# A minibinder at the strand and helix of an FAD-dependent oxidoreductase

A tryptophan is the most distinctive residue of this site. It lies in a loop near the N-terminus of the target, an FAD-dependent oxidoreductase from Actinomycetes, close to a β-strand rich in valine, leucine and alanine. An alanine-rich helix and several arginines complete the surface.

Target sequence: MVATGARLPAPWTGLVSGVRGEVLRLRSDDPPRRTVRGWVGGEAVYLVPRGDGRVVLGATSEAHAAPPVLTGGGTLRLLAAARAVWPALDRAELVEGTARDRPATADGLPLVGPSGVPGVVLAAGHYRHGVLLAPLTARLVADHLETGHVDPAVDPRRTTQGAP

Starting binder, 64 residues: SKNKKFTVKVVMYFFDEDLDEEKEMTAIFRVKKGKAKAFEKAFLAFFEYVRKSKGDVTLVIEIN

The binder began with its third strand paired to the target's strand, beside target Trp12, and its helix against the target's helix. All structures here were computed, and every statement about binding is a prediction drawn from them, with nothing measured. At each step a script made replacements in the incumbent, the best design up to that point, and the variant was compared with it.

## The paired strand and the helix face

The first step was Val60→Met + Ile63→Thr. Val60 had nestled against target Pro9, Trp12 and Leu122, while Ile63 touched target Leu145 and made a backbone hydrogen bond to Gly119. Predicted affinity was lower, and the starting design remained the incumbent. The variant could not be placed reliably. A longer side chain beside the tryptophan or a more polar one at the strand's end could have been responsible.

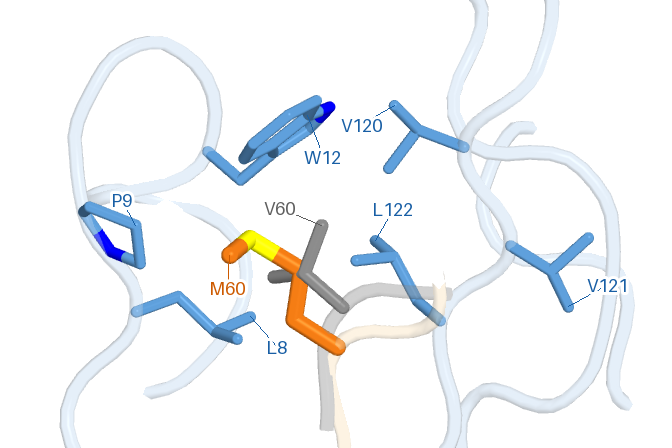
Val60→Met near target Pro9, Trp12 and Leu122, with the old side chain gray, the new one orange and target residues blue. The close-ups each come from a single predicted structure, whose polar contacts are dashed; the discussion ignores those that don't recur across predictions.

Glu40→Asp shortened a helix residue that lay across target Ala138, Arg139 and Ala142. The modelled interface deteriorated, and no dependable binding geometry emerged. Since the charge was unchanged, the likely cost was reach, or aspartate's poorer fit in a helix.

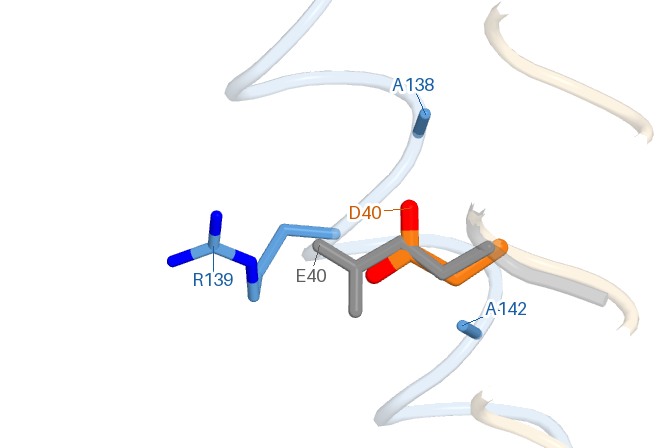
Glu40→Asp beside target Ala138, Arg139 and Ala142.

Phe15→Tyr + Ala36→Ser added a hydroxyl group at each position. Phe15 had rested on target Thr4, and Ala36 on target Ala142 and Glu146. This variant was expected to be a stronger binder and became the incumbent. Tyr15 met target Gly5 and Arg100, and Ser36 formed a hydrogen bond with target Glu146. Elsewhere, binder Glu22 bonded to the backbone of target Gly5, and binder Val31 reached target Leu145. Hydroxyls plausibly suit these polar margins, although neither replacement was tested alone.

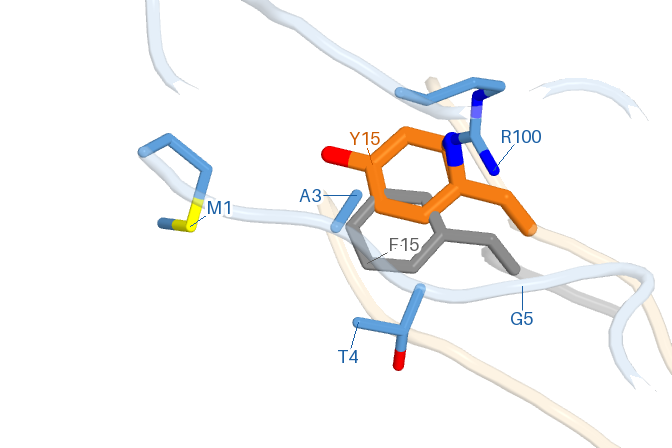
Phe15→Tyr near target Thr4, Gly5 and Arg100.

Glu17→Asp altered a loop residue that formed a salt bridge with target Arg25. Predicted affinity was essentially unchanged, and the incumbent stayed. Asp17 paired with both Arg25 and Arg100, while binder Thr58 lost touch with target Arg7. An extra ion pair may be worth little where water competes for the charges.

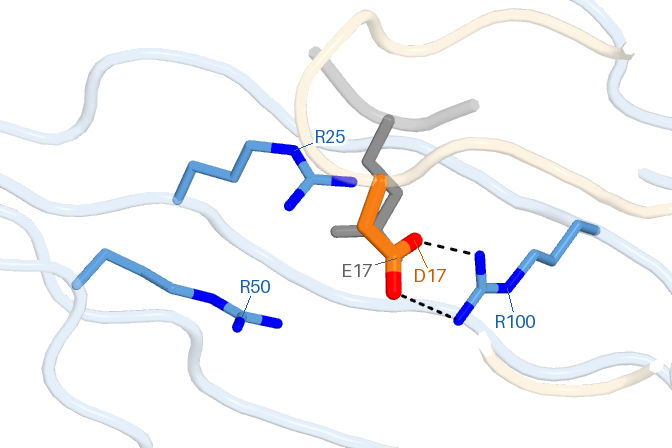
Glu17→Asp among target Arg25, Arg50 and Arg100.

Ile61→Val removed one carbon from a residue that touched both Val121 in the target's strand and Val141 in its helix. The predicted effect was negative. Val61 kept the backbone hydrogen bond and side-chain contact with Val121 but fell short of Val141. Isoleucine therefore seemed to have the length needed to link the two elements.

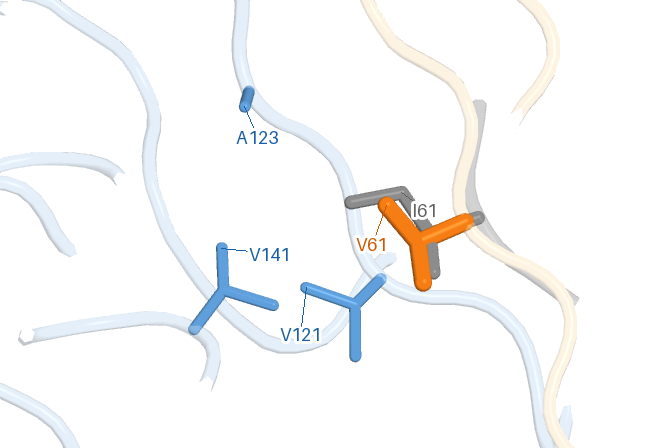
Ile61→Val with target Val121, Ala123 and Val141.

In Phe6→Asn + Phe43→Arg, two aromatic rings gave way to polar groups. Phe6 had contacted target Leu145, and Phe43 had covered target Ala138 and Val141. The pair was predicted to destabilize the complex severely, and the binder's position became uncertain. Burying a charge against those nonpolar residues would be costly, though losing either ring might also have disturbed the binder's fold.

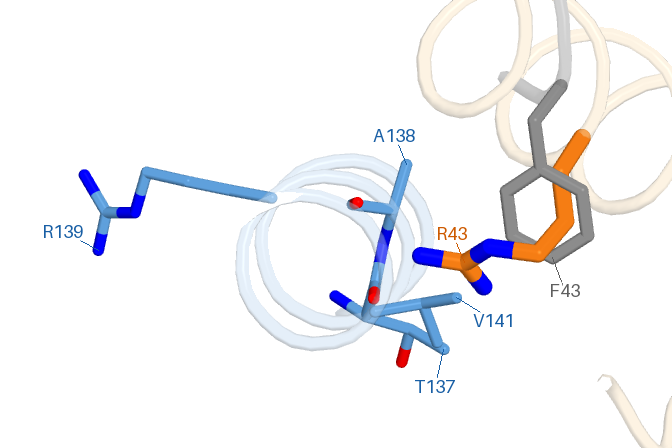
Phe43→Arg near target Ala138 and Val141, with the variant laid onto the earlier design's pose.

## The tryptophan patch and the polar rim

Asp56→Phe + Val60→Asp came next. Asp56 had formed a salt bridge with target Arg102 and touched Pro103, while Val60 lay against target Pro9 and Trp12. Predicted affinity was much lower, with no trustworthy arrangement of the chains. Both replacements appeared to oppose their surroundings, one removing an arginine's partner and the other bringing a carboxylate to a hydrophobic patch.

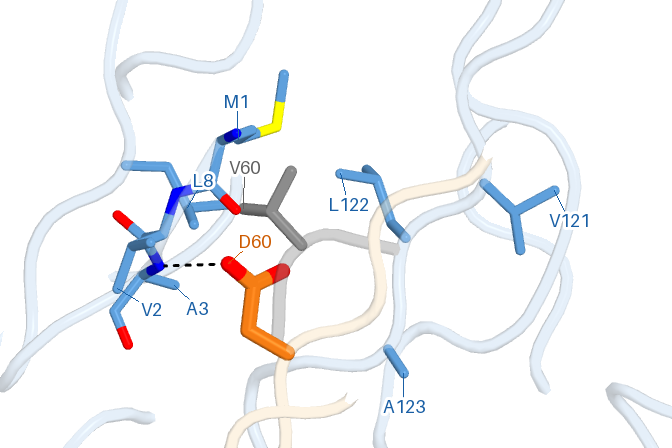
Val60→Asp with target Leu8, Val121, Leu122 and Ala123.

Glu17→Tyr + Val60→Thr changed the partner of target Arg25 and the neighbour of target Pro9 and Trp12. The predicted effect was neutral, so neither was kept. Tyr17 leaned on target Pro68 and Arg100 and bonded to the backbone of Asp101. Thr60 touched target Trp12 and Leu122, while nearby contacts were both gained and lost. Threonine is uncharged and shares valine's branched shape, which may explain why it was tolerated in this pair.

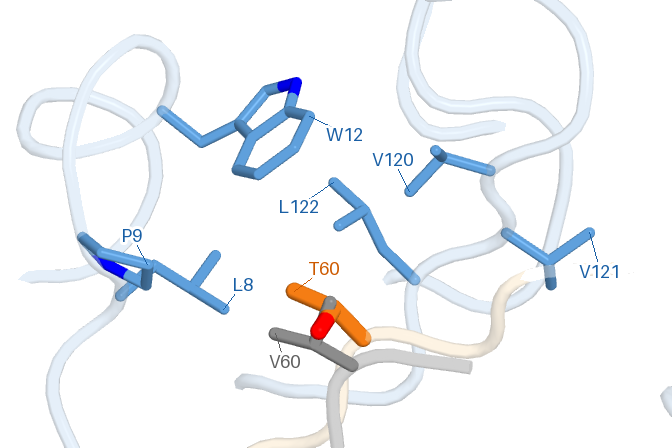
Val60→Thr near target Pro9, Trp12 and Leu122.

Glu17→Leu + Glu40→Arg removed two acids, the first paired with target Arg25 and the second lying over target Ala138, Arg139 and Ala142. The result was expected to be a weaker binder. Leu17 held Arg25 through a backbone hydrogen bond in place of the salt bridge. Arg40 still met Arg139 and Ala142 but left Ala138. Repulsion between the arginines was a plausible cause, though not an isolated one.

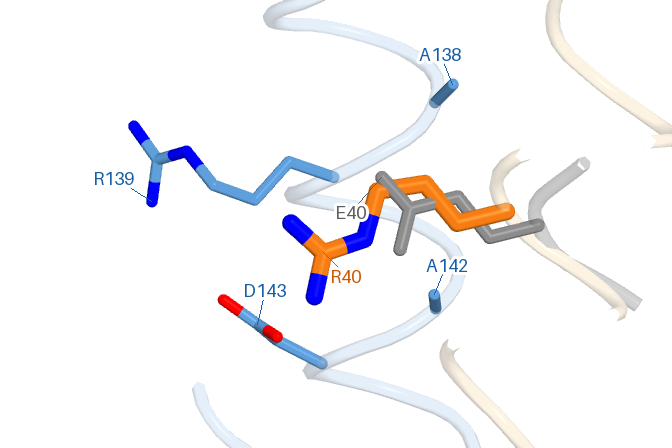
Glu40→Arg facing target Ala138, Arg139 and Ala142.

Glu22→Ala + Val57→Leu involved a glutamate hydrogen-bonded to target Thr4 and Gly5, and a valine that only grazed target Ala123. The modelled interface neither improved nor deteriorated, and the incumbent stood. Ala22 merely brushed the target's N-terminal segment, and Leu57 remained at the fringe of target Ala123 and His126. The glutamate's hydrogen bonds apparently contributed little, unless the two effects cancelled.

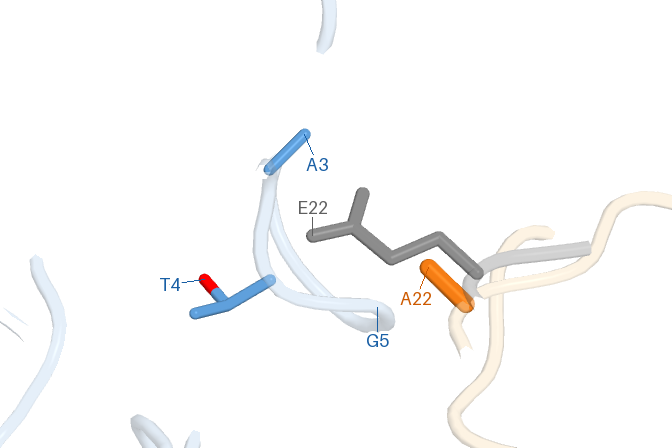
Glu22→Ala beside target Ala3, Thr4 and Gly5.

## Between the strand and the helix

Ile61→Trp put the largest side chain at the position linking target Val121 and Val141. The modelled interface deteriorated sharply, and the complex could no longer be modelled with confidence. The indole probably did not fit. Together with the valine result, this suggested a space closely matched to isoleucine.

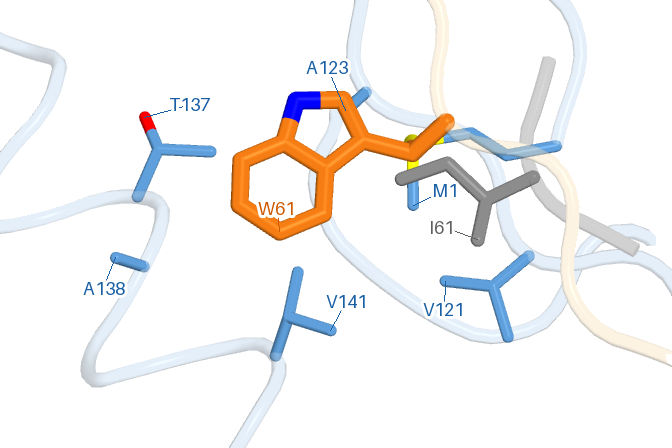
Ile61→Trp among target Val121, Ala123, Ala138 and Val141.

Phe14→Tyr + Glu17→Asp combined a replacement in a ring that skimmed target Gly5 and Ala6 with a second shortening of the acid paired to target Arg25. Predicted affinity hardly moved, and the variant was set aside. Tyr14 made only slight contact with Ala6, and Asp17 again bridged to target Arg25 and Arg100. Both positions seemed peripheral.

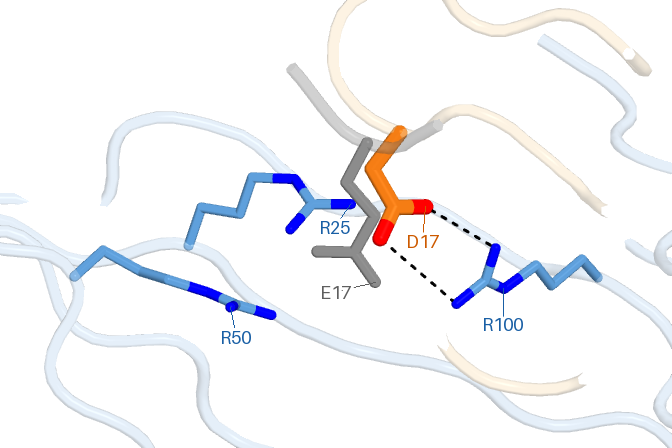
Glu17→Asp with target Arg25, Arg50 and Arg100.

Glu40→Leu + Glu62→Tyr exchanged two acids for uncharged residues. Glu40 had spanned target Ala138, Arg139 and Ala142, whereas Glu62 had scarcely reached target Gly119 and Val120. The predicted effect was negative. Leu40 retained the glutamate's neighbours and Tyr62 settled on Val120, but binder Val31 lost target Leu145. Leucine's inability to complement Arg139 may have mattered, although the tyrosine could have contributed.

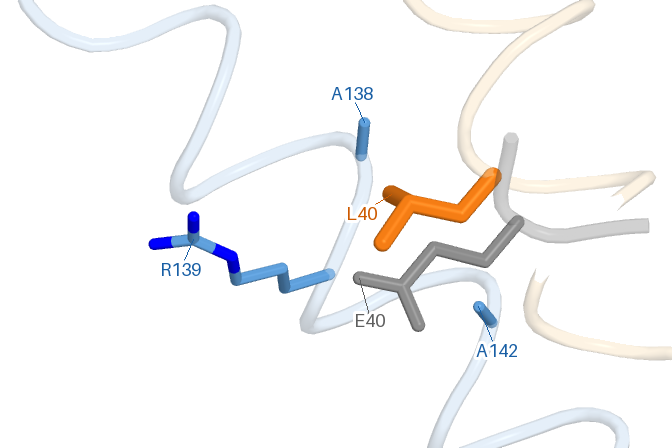
Glu40→Leu against target Ala138, Arg139 and Ala142.

Val60→Glu, made alone, changed the residue resting on target Pro9 and Trp12. It was expected to give a far weaker binder, and no credible placement was found. A carboxylate here would presumably shed water without gaining a partner. The reading consistent with methionine, aspartate and threonine as well was that this patch preferred a compact, uncharged side chain.

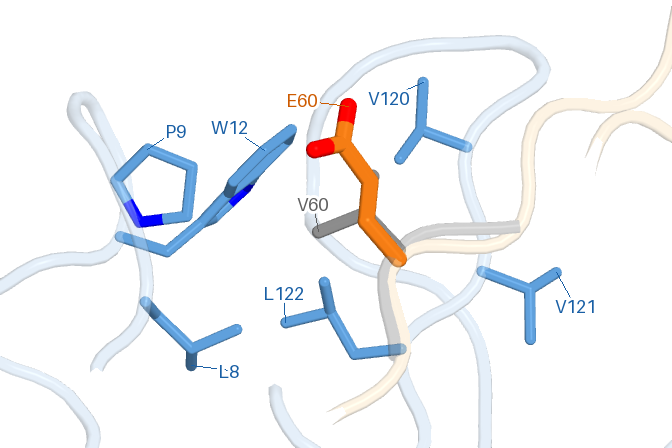
Val60→Glu near target Pro9, Trp12 and Leu122.

## Along the helix

Phe39→Trp + Glu40→Arg altered adjacent residues. Phe39 had covered target Val141, Ala142 and Leu145, and Glu40 had lain beside target Arg139. Predicted affinity was far lower, and the docking was left unresolved. The loss exceeded that of the earlier variant containing Arg40, hinting that the larger ring added crowding to charge repulsion.

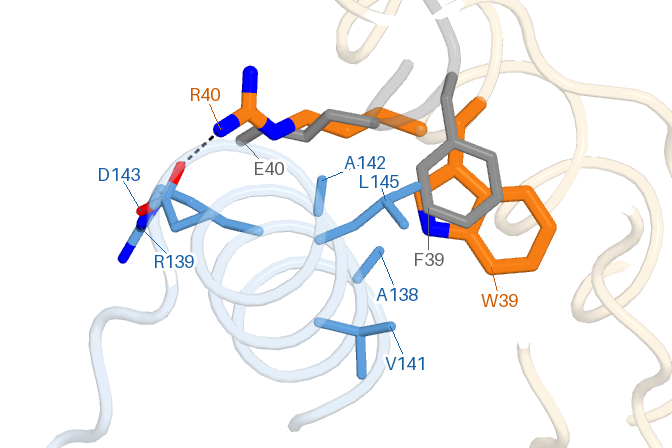
Phe39→Trp + Glu40→Arg along target Arg139, Val141, Ala142 and Leu145.

Phe39→Asp + Leu44→Tyr changed the same phenylalanine, over target Val141, Ala142 and Leu145, and a leucine seated on target Ala134, Pro135 and Ala138. The predicted effect was strongly negative. No reliable structure of the complex was available to apportion the loss. Aspartate would be a poor cover for a nonpolar surface, and tyrosine may have been too bulky for closely apposed helices.

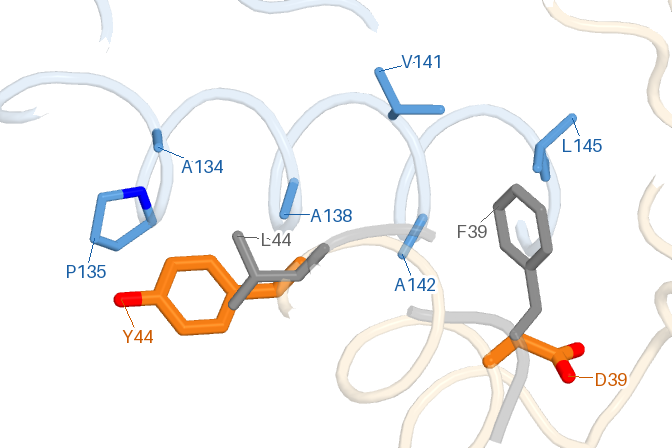
Phe39→Asp + Leu44→Tyr along target Ala134, Pro135, Ala138, Val141 and Leu145.

## The start of the third strand and the end of the helix

Leu59→Ala trimmed a residue that met target Ala123 through both its side chain and a backbone hydrogen bond. The modelled interface improved, and this variant became the incumbent. Ala59 kept only the backbone bond. Binder Glu17 gained a backbone hydrogen bond with target Arg25, while binder Phe6 and Glu22 lost contacts. These changes did not explain the gain, though a smaller side chain may have let the binder settle more comfortably.

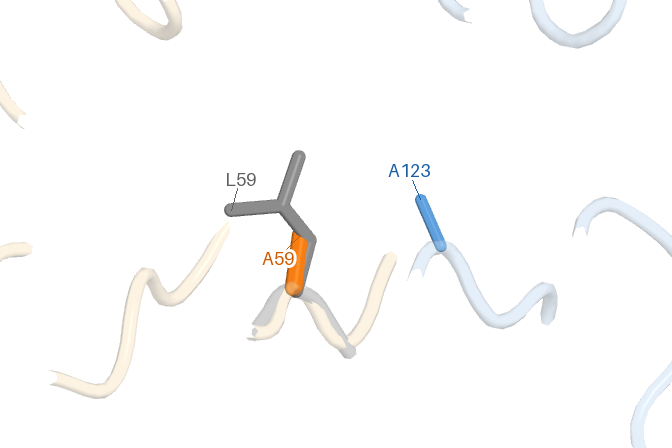
Leu59→Ala opposite target Ala123.

Arg51→Met + Thr58→Ser followed. Arg51 had lain on target Gly130 and Val131. Thr58 had bonded to the backbone of target Ala6 and touched Ala6, Arg7, Leu8 and Ala124. The pair was predicted to stabilize the complex and was carried forward. Met51 kept the arginine's neighbours, and Ser58 preserved the hydrogen bond and the contacts with Leu8 and Ala124. Binder Phe47 and Ala59 gained contact with target Thr137 and Ala123, respectively. Removing a charge from a nonpolar spot or easing a tight fit could each have helped.

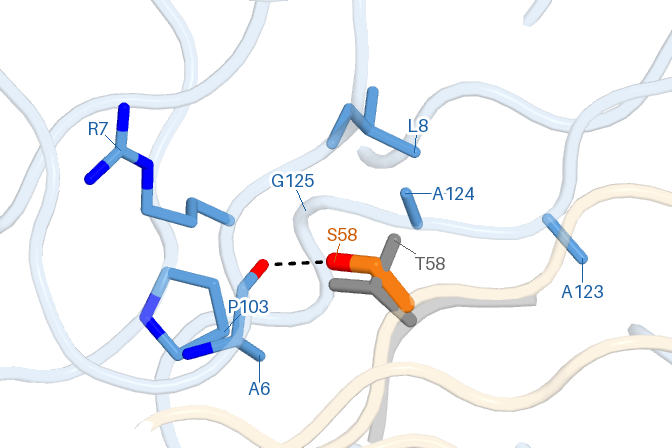
Thr58→Ser among target Ala6, Arg7, Leu8 and Ala124.

Glu48→Met replaced a helix residue that came only marginally close to target Ala134. Predicted affinity stayed about level, and the incumbent was retained. Met48 lay against target Val131 and Ala134, but binder Glu40 lost a salt bridge with target Arg139. The gain and loss may have offset each other.

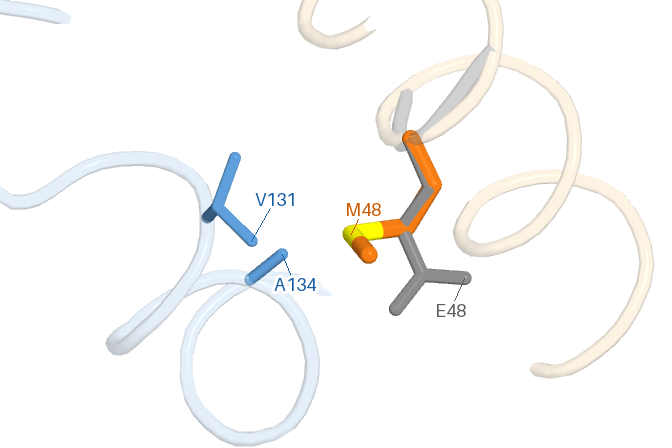
Glu48→Met near target Val131 and Ala134, with the old binder laid onto the new pose.

## The assembled interface

The best design carried Phe15→Tyr + Ala36→Ser + Arg51→Met + Thr58→Ser + Leu59→Ala. Its predicted affinity was much higher than that of the starting binder, and its interface was modelled with confidence.

Final binder: SKNKKFTVKVVMYFYDEDLDEEKEMTAIFRVKKGKSKAFEKAFLAFFEYVMKSKGDVSAVIEIN

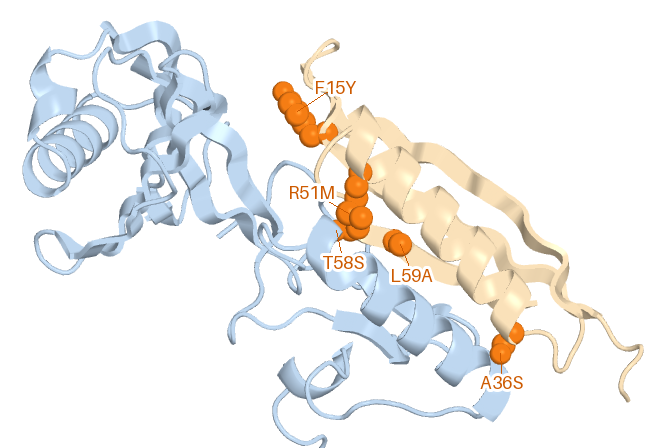
The final complex, with the target pale blue, the binder pale orange and side chains that differ from the start as orange spheres.

The predictions favored a binder strand hydrogen-bonded to the backbone of target Gly119, Val121 and Ala123, with closely sized side chains. That meant alanine at binder position 59, a compact uncharged residue at 60 beside target Trp12, and isoleucine at 61 to reach target Val141. On the binder's helix, they favored keeping Phe39, Phe43 and Leu44 over the target's nonpolar face, with Glu40 beside target Arg139.

At the margins, the favored Tyr15 and Ser36 offered hydroxyls, Met51 a nonpolar chain and Ser58 a small hydrogen-bonding group, though each was supported only as part of a pair. Binder positions 14, 17, 22, 48 and 57 appeared more permissive. The models argued against charges on the hydrophobic patches, oversized rings at positions 39 and 61, and shortening Ile61 or Glu40.